We start with a nanobody of 116 residues, modelled against the UPF0122 protein H9702_09440 from Erysipelotrichaceae.

The target: MTTRKDPFEINLLLDAYETLLTPKQQEVMRLHYREDFSLSEISEALSISRAGALDHIRRASDSLYDYEQRLHLLSRNAELRTLLPALRVHCDRQGQAIIDQLEDLIS

The starting design: QVQLQESGGGLVQPGGSLRLSCAASGDISTLYAPGWYRQSPGKQRELVATILPFDRTLHVYSVKGRFTISRENAKNAWYLQMNSLKPEDTGVYYCHAMDLSNRQSWGQGTQVTVSS

This is the structural model for those sequences.
């Protein structure tokens, strides 16, 4: 059984939720997704088996998706990042300034 | 730099259907919220539909149930299936995407005309 992985989504999840992972999970995910280490390279760097490295990645990934499913931070920000520019064209300068503040808040 | 190109516009009778296509090229690895906007005569450009991360889509209420946005990642393309077209759907349709730095990319537009 393969785990669905989208590097784009994983990096969004890490930006938002990385500190909620255990220190070991943070280290493994940083090596794999931030520094592009292969499973073999992680295995050597952390003195664990390749299967163990893969298990850590899968568990951390599952946790990240679970955090988003429960918290909806990225989903809500994605909708706002789309709707705010759309709203801007219907606003005067005062409204556009408020939209600038909202865009900063969700960046 | 990202380049976006629309196709599929045209003239159609009310109740008819069209399928718009957007092809993306260039530095597409960080594209976010691929979507469609439209500009009706005399009005501002407005959002129609967008694809969001985590298997979500957003359609504005005026097109919900009639239009469907979809994506084909293998072709770096997204589509707008427009059914049950009405005269108020007439306008120039633009494909659109953003990156995570809020930089926007726009196509040149394709005309959709629903004659009454």
């Amino acid at each position: 059984m393969t785990t669905r992985k989208d590097p784009f989504e994983i990096n969004l999840l890490l930006d938002a939720y990385e500190t909620l992972l255990t220190p070991k999970q943070q280290e493994v995910m940083r090596l794999h997704y931030r520094e592009d280490f292969s499973l073999s390279e992680i295995s050597e760097a952390l003195s664990i088996s390749r299967a163990g490295a893969l298990d850590h990645i899968r568990r951390a990934s599952d946790s990240l998706y679970d955090y988003e499913q429960r918290l909806h931070l990225l989903s809500r920000n994605a909708e706002l990042r789309t709707l705010l520019p759309a709203l801007r064209v219907h606003c005067d300068r005062q409204g556009q300034a408020i939209i600038d503040q909202l865009e900063d808040l969700i960046s | 730099q990202v380049q976006l190109q629309e196709s599929g516009g045209g003239l159609v009778q009310p109740g008819g259907s069209l399928r718009l296509s957007c092809a993306a090229s260039g530095d597409i690895s960080t594209l976010y919220a691929p979507g469609w906007y439209r500009q009706s005569p005399g009005k501002q450009r407005e959002l129609v539909a967008t694809i969001l991360p985590f298997d979500r889509t957003l359609h504005v209420y005026s097109v919900k149930g009639r239009f469907t946005i979809s994506r084909e990642n293998a072709k770096n393309a997204w589509y707008l299936q427009m059914n049950s077209l009405k005269p108020e759907d007439t306008g120039v349709y633009y494909c659109h995407a953003m990156d995570l730095s809020n930089r926007q990319s726009w196509g040149q537009g394709t005309q959709v005309t629903v004659s009454s």

Numbering is sequential along each chain, with no antibody scheme. Every structure is a model, and each effect on binding comes from a calculation rather than an experiment.

The nanobody sits on a mostly helical surface. In its CDR2 loop, Phe54 nestles among target Glu9, Leu13, Tyr65, Glu68 and Leu74, with a backbone hydrogen bond to Glu9. Binder Tyr32 in CDR1 and Leu100 in CDR3 both meet target Phe8, while the framework reaches target Thr82, Ala86 and Val89. Each trial mutates the best design so far, which we call the parent.

## Trial 1

We begin with Ala33Ser, at a position without steady contact, and Pro53Leu, where proline touches target Leu12. Against the parent, the predicted advantage goes to the parent. The variant cannot be placed reliably. Proline may help shape CDR2, but the two mutations are not separated here.

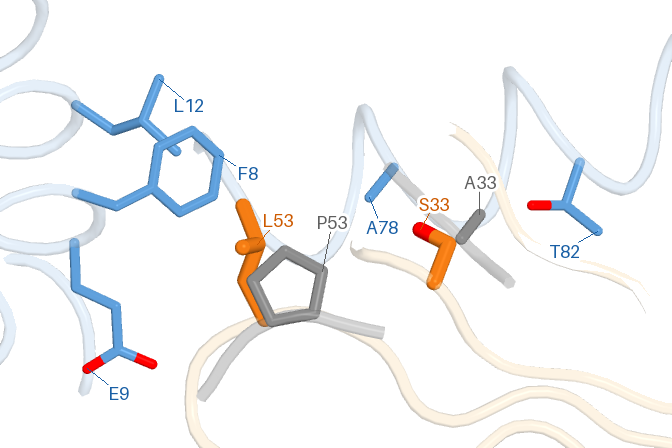
Pro53Leu and Ala33Ser near target Phe8 and Leu12, with old side chains gray, new ones orange and target residues blue. Dashes in these pictures mark polar contacts in a single prediction; the text goes by what most predictions agree on, which may be fewer bonds.

## Trial 2

Next come Tyr32Gln, beside target Phe8, and Arg56Lys, where arginine touches target Ser75 and forms a salt bridge with Glu79. Together they improve predicted affinity, and both carry forward. Glutamine still meets Phe8; lysine keeps Ser75 but loses the bridge. These contacts don't explain the gain.

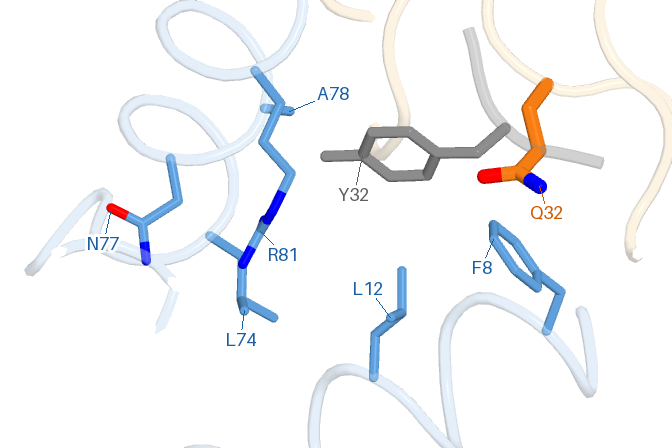
Tyr32Gln near target Phe8, Ala78 and Arg81.

## Trial 3

Now take Leu52Ile, Pro53Leu, Asp55Glu and Leu58Glu. The old residues touch, respectively, target Ala78 and Glu79, Leu12, Glu9 (faintly), and Thr82 and Leu83. The modelled variant is far less potent than the parent, with no dependable pose. A charge facing greasy Leu83 is one suspect among several.

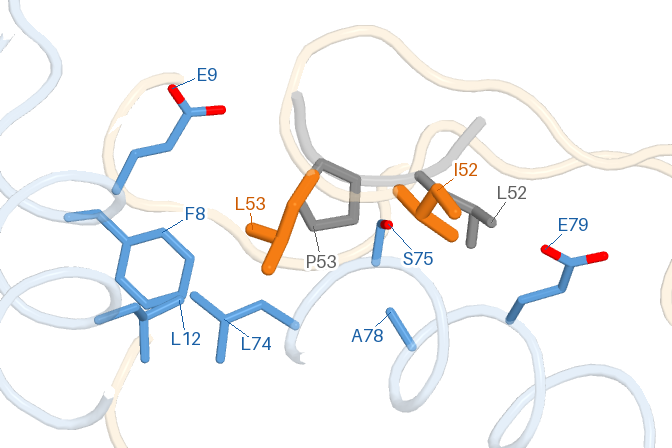
Leu52Ile and Pro53Leu near target Leu12, Ala78 and Glu79.

## Trial 4

Here we combine Gln32Tyr, Leu52Phe, Pro53His and Phe54His, replacing residues at target Phe8, Ala78 and Glu79, Leu12, and the pocket around Leu13. The prediction flags little change in affinity, so the parent stays.

The pose, however, is different. His53 hydrogen-bonds to target Glu79, Phe52 meets Glu79 and Leu83, Tyr32 moves to Ser75, and His54 only grazes His72. The tie therefore says little about how these residues suit the original site.

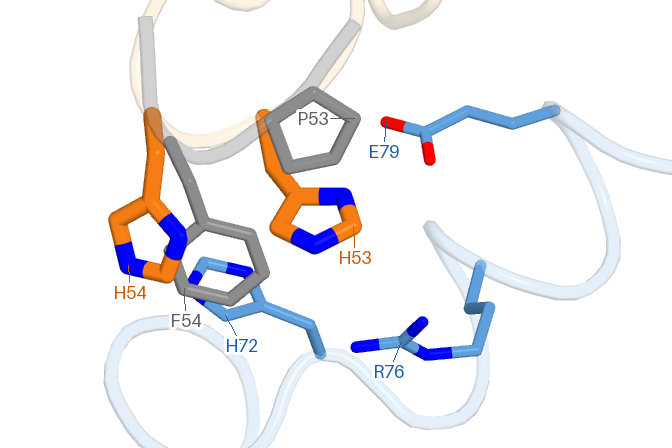
Phe54His and Pro53His near target His72 and Glu79, with the old binder laid onto the new pose.

## Trial 5

Gln32Tyr, Leu52Arg, Phe54Leu and Leu58Phe alter the contacts with target Phe8, Ala78 and Glu79, the Leu13 pocket, and Thr82 and Leu83. This variant is predicted to perform far worse than the parent. No clear binding mode emerges; perhaps leucine fills the pocket poorly.

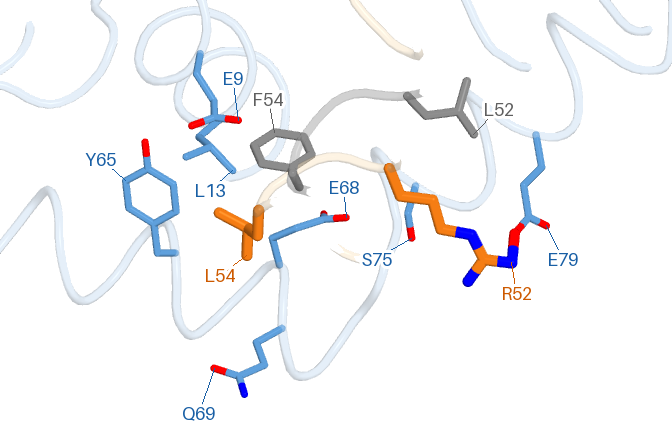
Phe54Leu and Leu52Arg near target Leu13, Tyr65 and Glu79.

## Trial 6

Consider Pro53Tyr, Phe54Val, Leu58Lys and Leu100Tyr, whose old side chains meet target Leu12, the pocket, Thr82 and Leu83, and Phe8. The computed advantage lies heavily with the parent. The variant's position is uncertain, and with so many hydrophobic contacts altered, we cannot single out a cause.

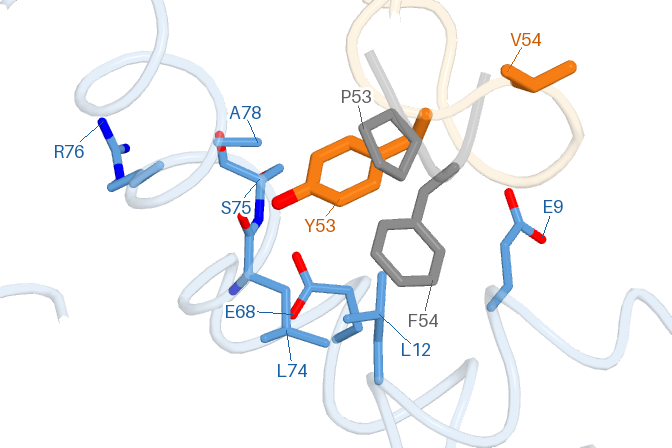
Phe54Val and Pro53Tyr near target Leu12 and Leu74, with the variant laid onto the earlier design's pose.

## Trial 7

Phe54Ile changes the pocket residue, and Leu100Ile a neighbor of target Phe8. Introduced together, they severely compromise predicted affinity. The model finds no convincing placement. Isoleucine keeps the greasiness, so shape may matter: it branches near the backbone and lacks a flat ring.

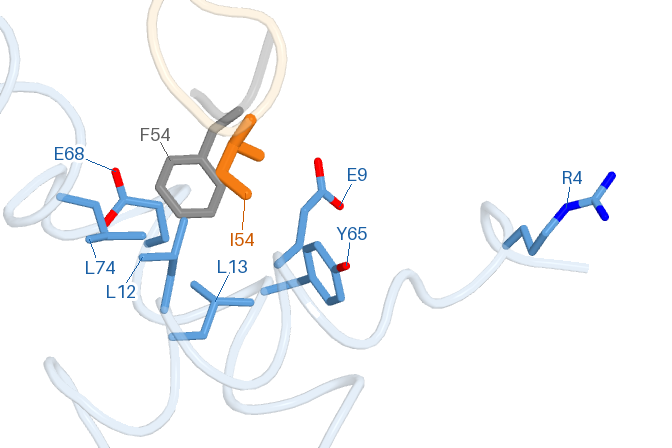
Phe54Ile near target Leu13, Tyr65 and Leu74.

## Trial 8

Thr50His alters a contact with target Thr82, and Pro53Phe one with Leu12. The pair is expected to make the binder much less potent than the parent. The pose is unresolved, possibly because rings crowd sites that held small residues.

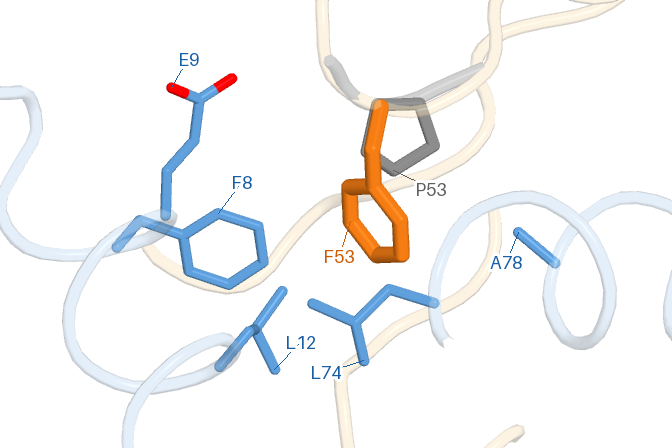
Pro53Phe near target Phe8, Leu12 and Leu74.

## Trial 9

We now pair Gln32Tyr, at target Phe8, with Leu52Phe, at Ala78 and Glu79. The calculation flags a loss of affinity, and the parent stays. No reliable pose appears. Phenylalanine may be too bulky against this helix, though its effect is not isolated.

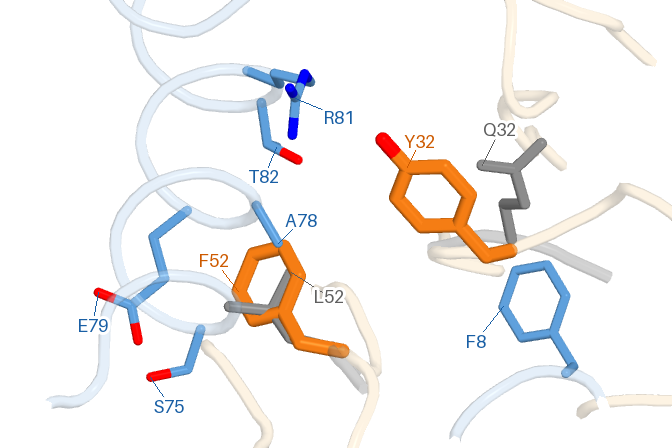
Leu52Phe and Gln32Tyr near target Phe8, Ala78 and Glu79.

## Trial 10

Ser29Phe, Thr30Gly, Gln32Tyr and Pro34Thr all lie in CDR1, where, of these residues, only Gln32 steadily touches the target, at Phe8. The variant is predicted to outperform the parent, and all four carry forward.

The pose shifts. Phe29 covers target Asp6, Pro7 and Phe8, and Tyr32 spans Phe8, Ala78 and Arg81. Gly30 brushes Phe8, Thr34 makes no steady contact, and Lys56 trades target Ser75 for Glu79. The broader CDR1 footprint plausibly helps, but the credit is shared.

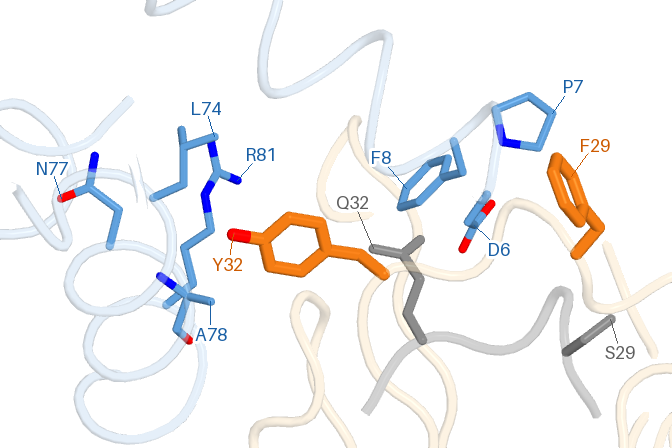
Gln32Tyr and Ser29Phe near target Asp6, Phe8 and Arg81.

## Trial 11

Asp55Gly removes a side chain that skims target Glu9, and Leu100Ala trims one touching Phe8 and Leu12. The predicted advantage goes to the variant, our new parent. Ala100 keeps Phe8, Gly55 sits clear of the target, and Tyr32 gains a hydrogen bond to target Arg81. Less repulsion between acids, or less crowding, could be responsible.

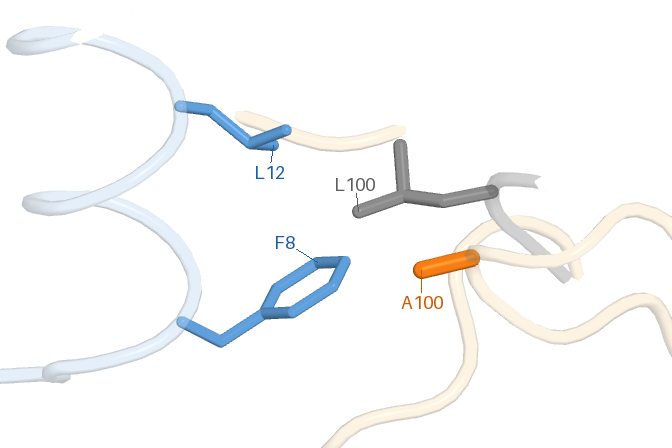
Leu100Ala near target Phe8 and Leu12.

## Trial 12

Phe29Leu comes alone, at a residue now resting on target Asp6. Predicted affinity is roughly conserved, and we keep the parent. Leucine makes the same contact, suggesting that the ring is dispensable here.

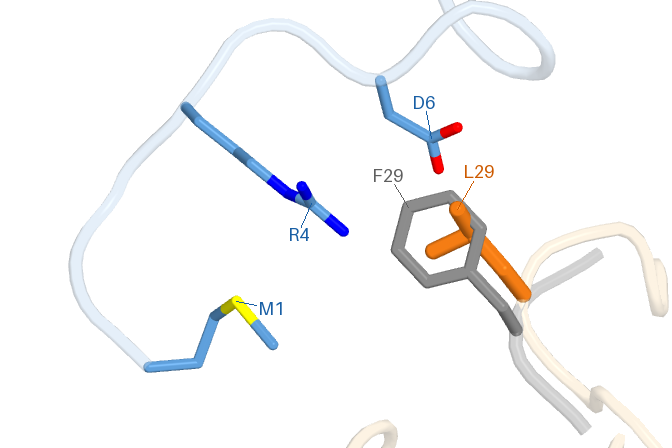
Phe29Leu near target Arg4 and Asp6.

## Trial 13

Phe54Tyr adds just a hydroxyl to the ring lying among target Leu12, Leu13, Tyr65 and Leu74. It renders the modelled binder far less potent than the parent, with no trustworthy pose. The pocket probably lacks room, or a hydrogen-bond partner, for that hydroxyl.

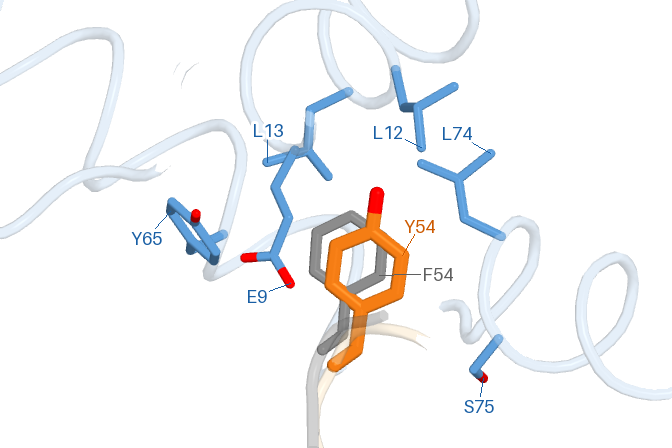
Phe54Tyr near target Leu13, Tyr65 and Leu74.

## Trial 14

Pro53Leu, by itself, replaces the proline against target Leu12. The prediction flags weaker binding, so proline stays. Leucine touches target Phe8 as well as Leu12, but Tyr32 loses Phe8, and Phe54 loses its backbone hydrogen bond to Glu9. Proline likely holds the loop in the shape that this bond needs.

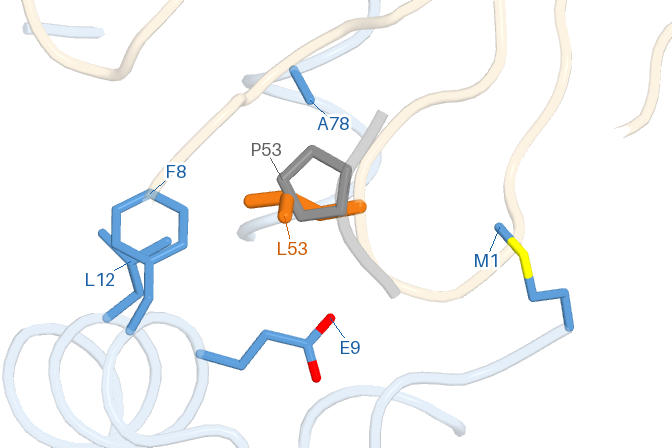
Pro53Leu near target Phe8, Glu9 and Leu12.

## Trial 15

Tyr32Gln replaces a residue that touches target Phe8, Leu12, Ala78 and Arg81 and hydrogen-bonds to that arginine. The variant is predicted to perform better, and becomes the parent.

Glutamine keeps only Phe8, and binder Asn102 also loses a hydrogen bond to Arg81. But binder Asp27 gains a salt bridge with target Arg4, Phe29 reaches Arg4 too, and Pro53 moves from Leu12 to Phe8. The slimmer side chain may let CDR1 settle toward the target's N-terminal loop.

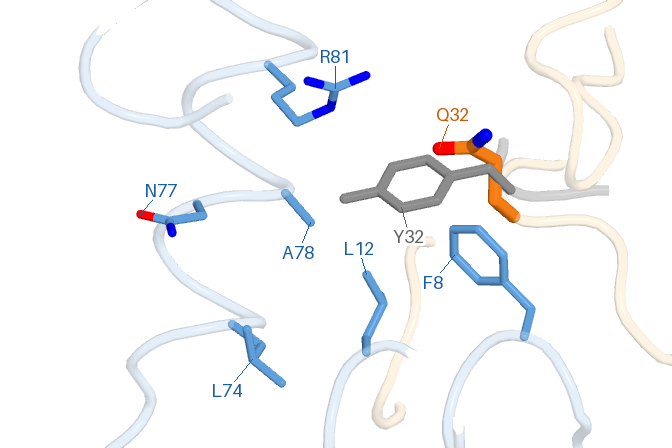
Tyr32Gln near target Phe8, Ala78 and Arg81.

## Trial 16

Now take Phe29Gly, Leu52Ile, Lys56Ile and Ala100Tyr. The old residues cover, in turn, target Arg4 through Asp6, Ala78 and Glu79, Glu79 through a salt bridge, and Phe8. The computed advantage is strongly with the parent.

Ile52, Ile56 and Tyr100 add contacts with target Thr82, Ser75 and Leu12, respectively. Yet Gly29 hardly reaches the target, and the salt bridges from Asp27 and position 56 both disappear. The extra packing apparently cannot make up for these losses.

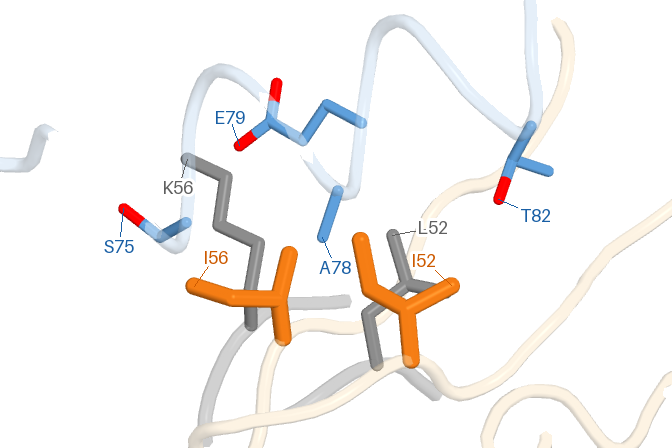
Leu52Ile and Lys56Ile near target Ala78, Glu79 and Thr82.

## Trial 17

Gln32Trp puts a double ring where glutamine touches target Phe8. Predicted affinity is badly compromised, and the parent stands. Tryptophan adds target Ala78 and Arg81, while Pro53 loses Phe8. Its bulk may prop the surfaces apart, consistent with the gain on trimming tyrosine.

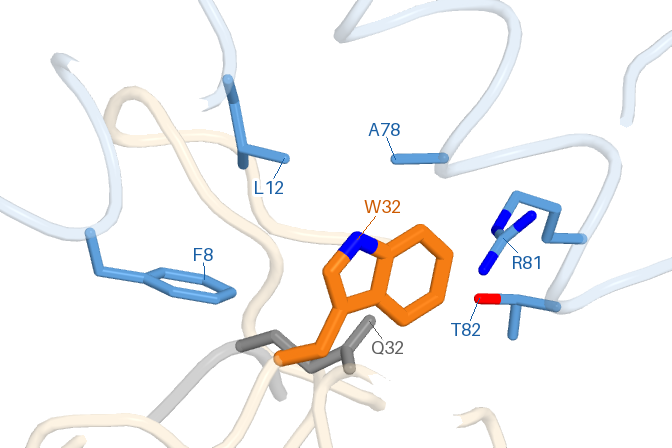
Gln32Trp near target Phe8, Ala78 and Arg81.

The best design overall is therefore the one from trial 15: QVQLQESGGGLVQPGGSLRLSCAASGDIFGLQATGWYRQSPGKQRELVATILPFGKTLHVYSVKGRFTISRENAKNAWYLQMNSLKPEDTGVYYCHAMDASNRQSWGQGTQVTVSS

It carries Ser29Phe, Thr30Gly, Tyr32Gln, Pro34Thr, Asp55Gly, Arg56Lys and Leu100Ala. It is predicted to bind far better than the starting design, though the modelled interface is only moderately certain.

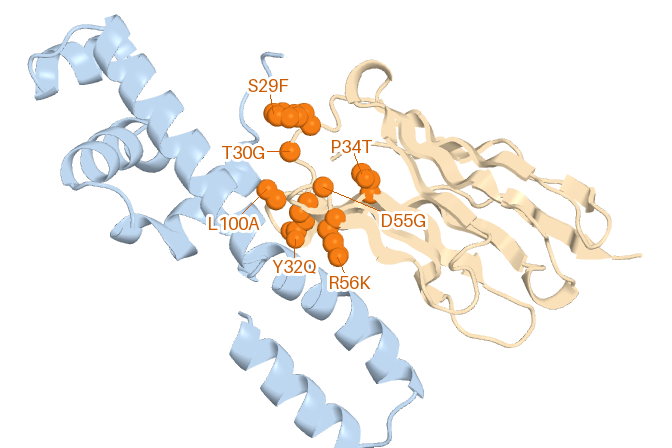
The whole final complex, with the target pale blue, the binder pale orange and side chains that differ from the start as orange spheres.

So what does this target want? The predictions favor Phe54 in the pocket lined by target Leu13, Tyr65 and Leu74, with Pro53 shaping the loop beside it. Around target Phe8, they favor modest side chains: Gln32 and, less directly tested, Ala100. Position 29 takes a sizeable hydrophobic residue, phenylalanine or leucine, against the target's N-terminal loop.

The best model also lays Leu52 and Leu58 along the target helix from Ala78 to Leu83, and pairs Asp27 with target Arg4 and Lys56 with target Glu79, though none of these was tested alone. The predictions argue against tyrosine at 54, leucine at 53, tryptophan at 32, and, more tentatively, aliphatic residues at 54. Here, a side chain that fits tends to do better than one that simply touches more.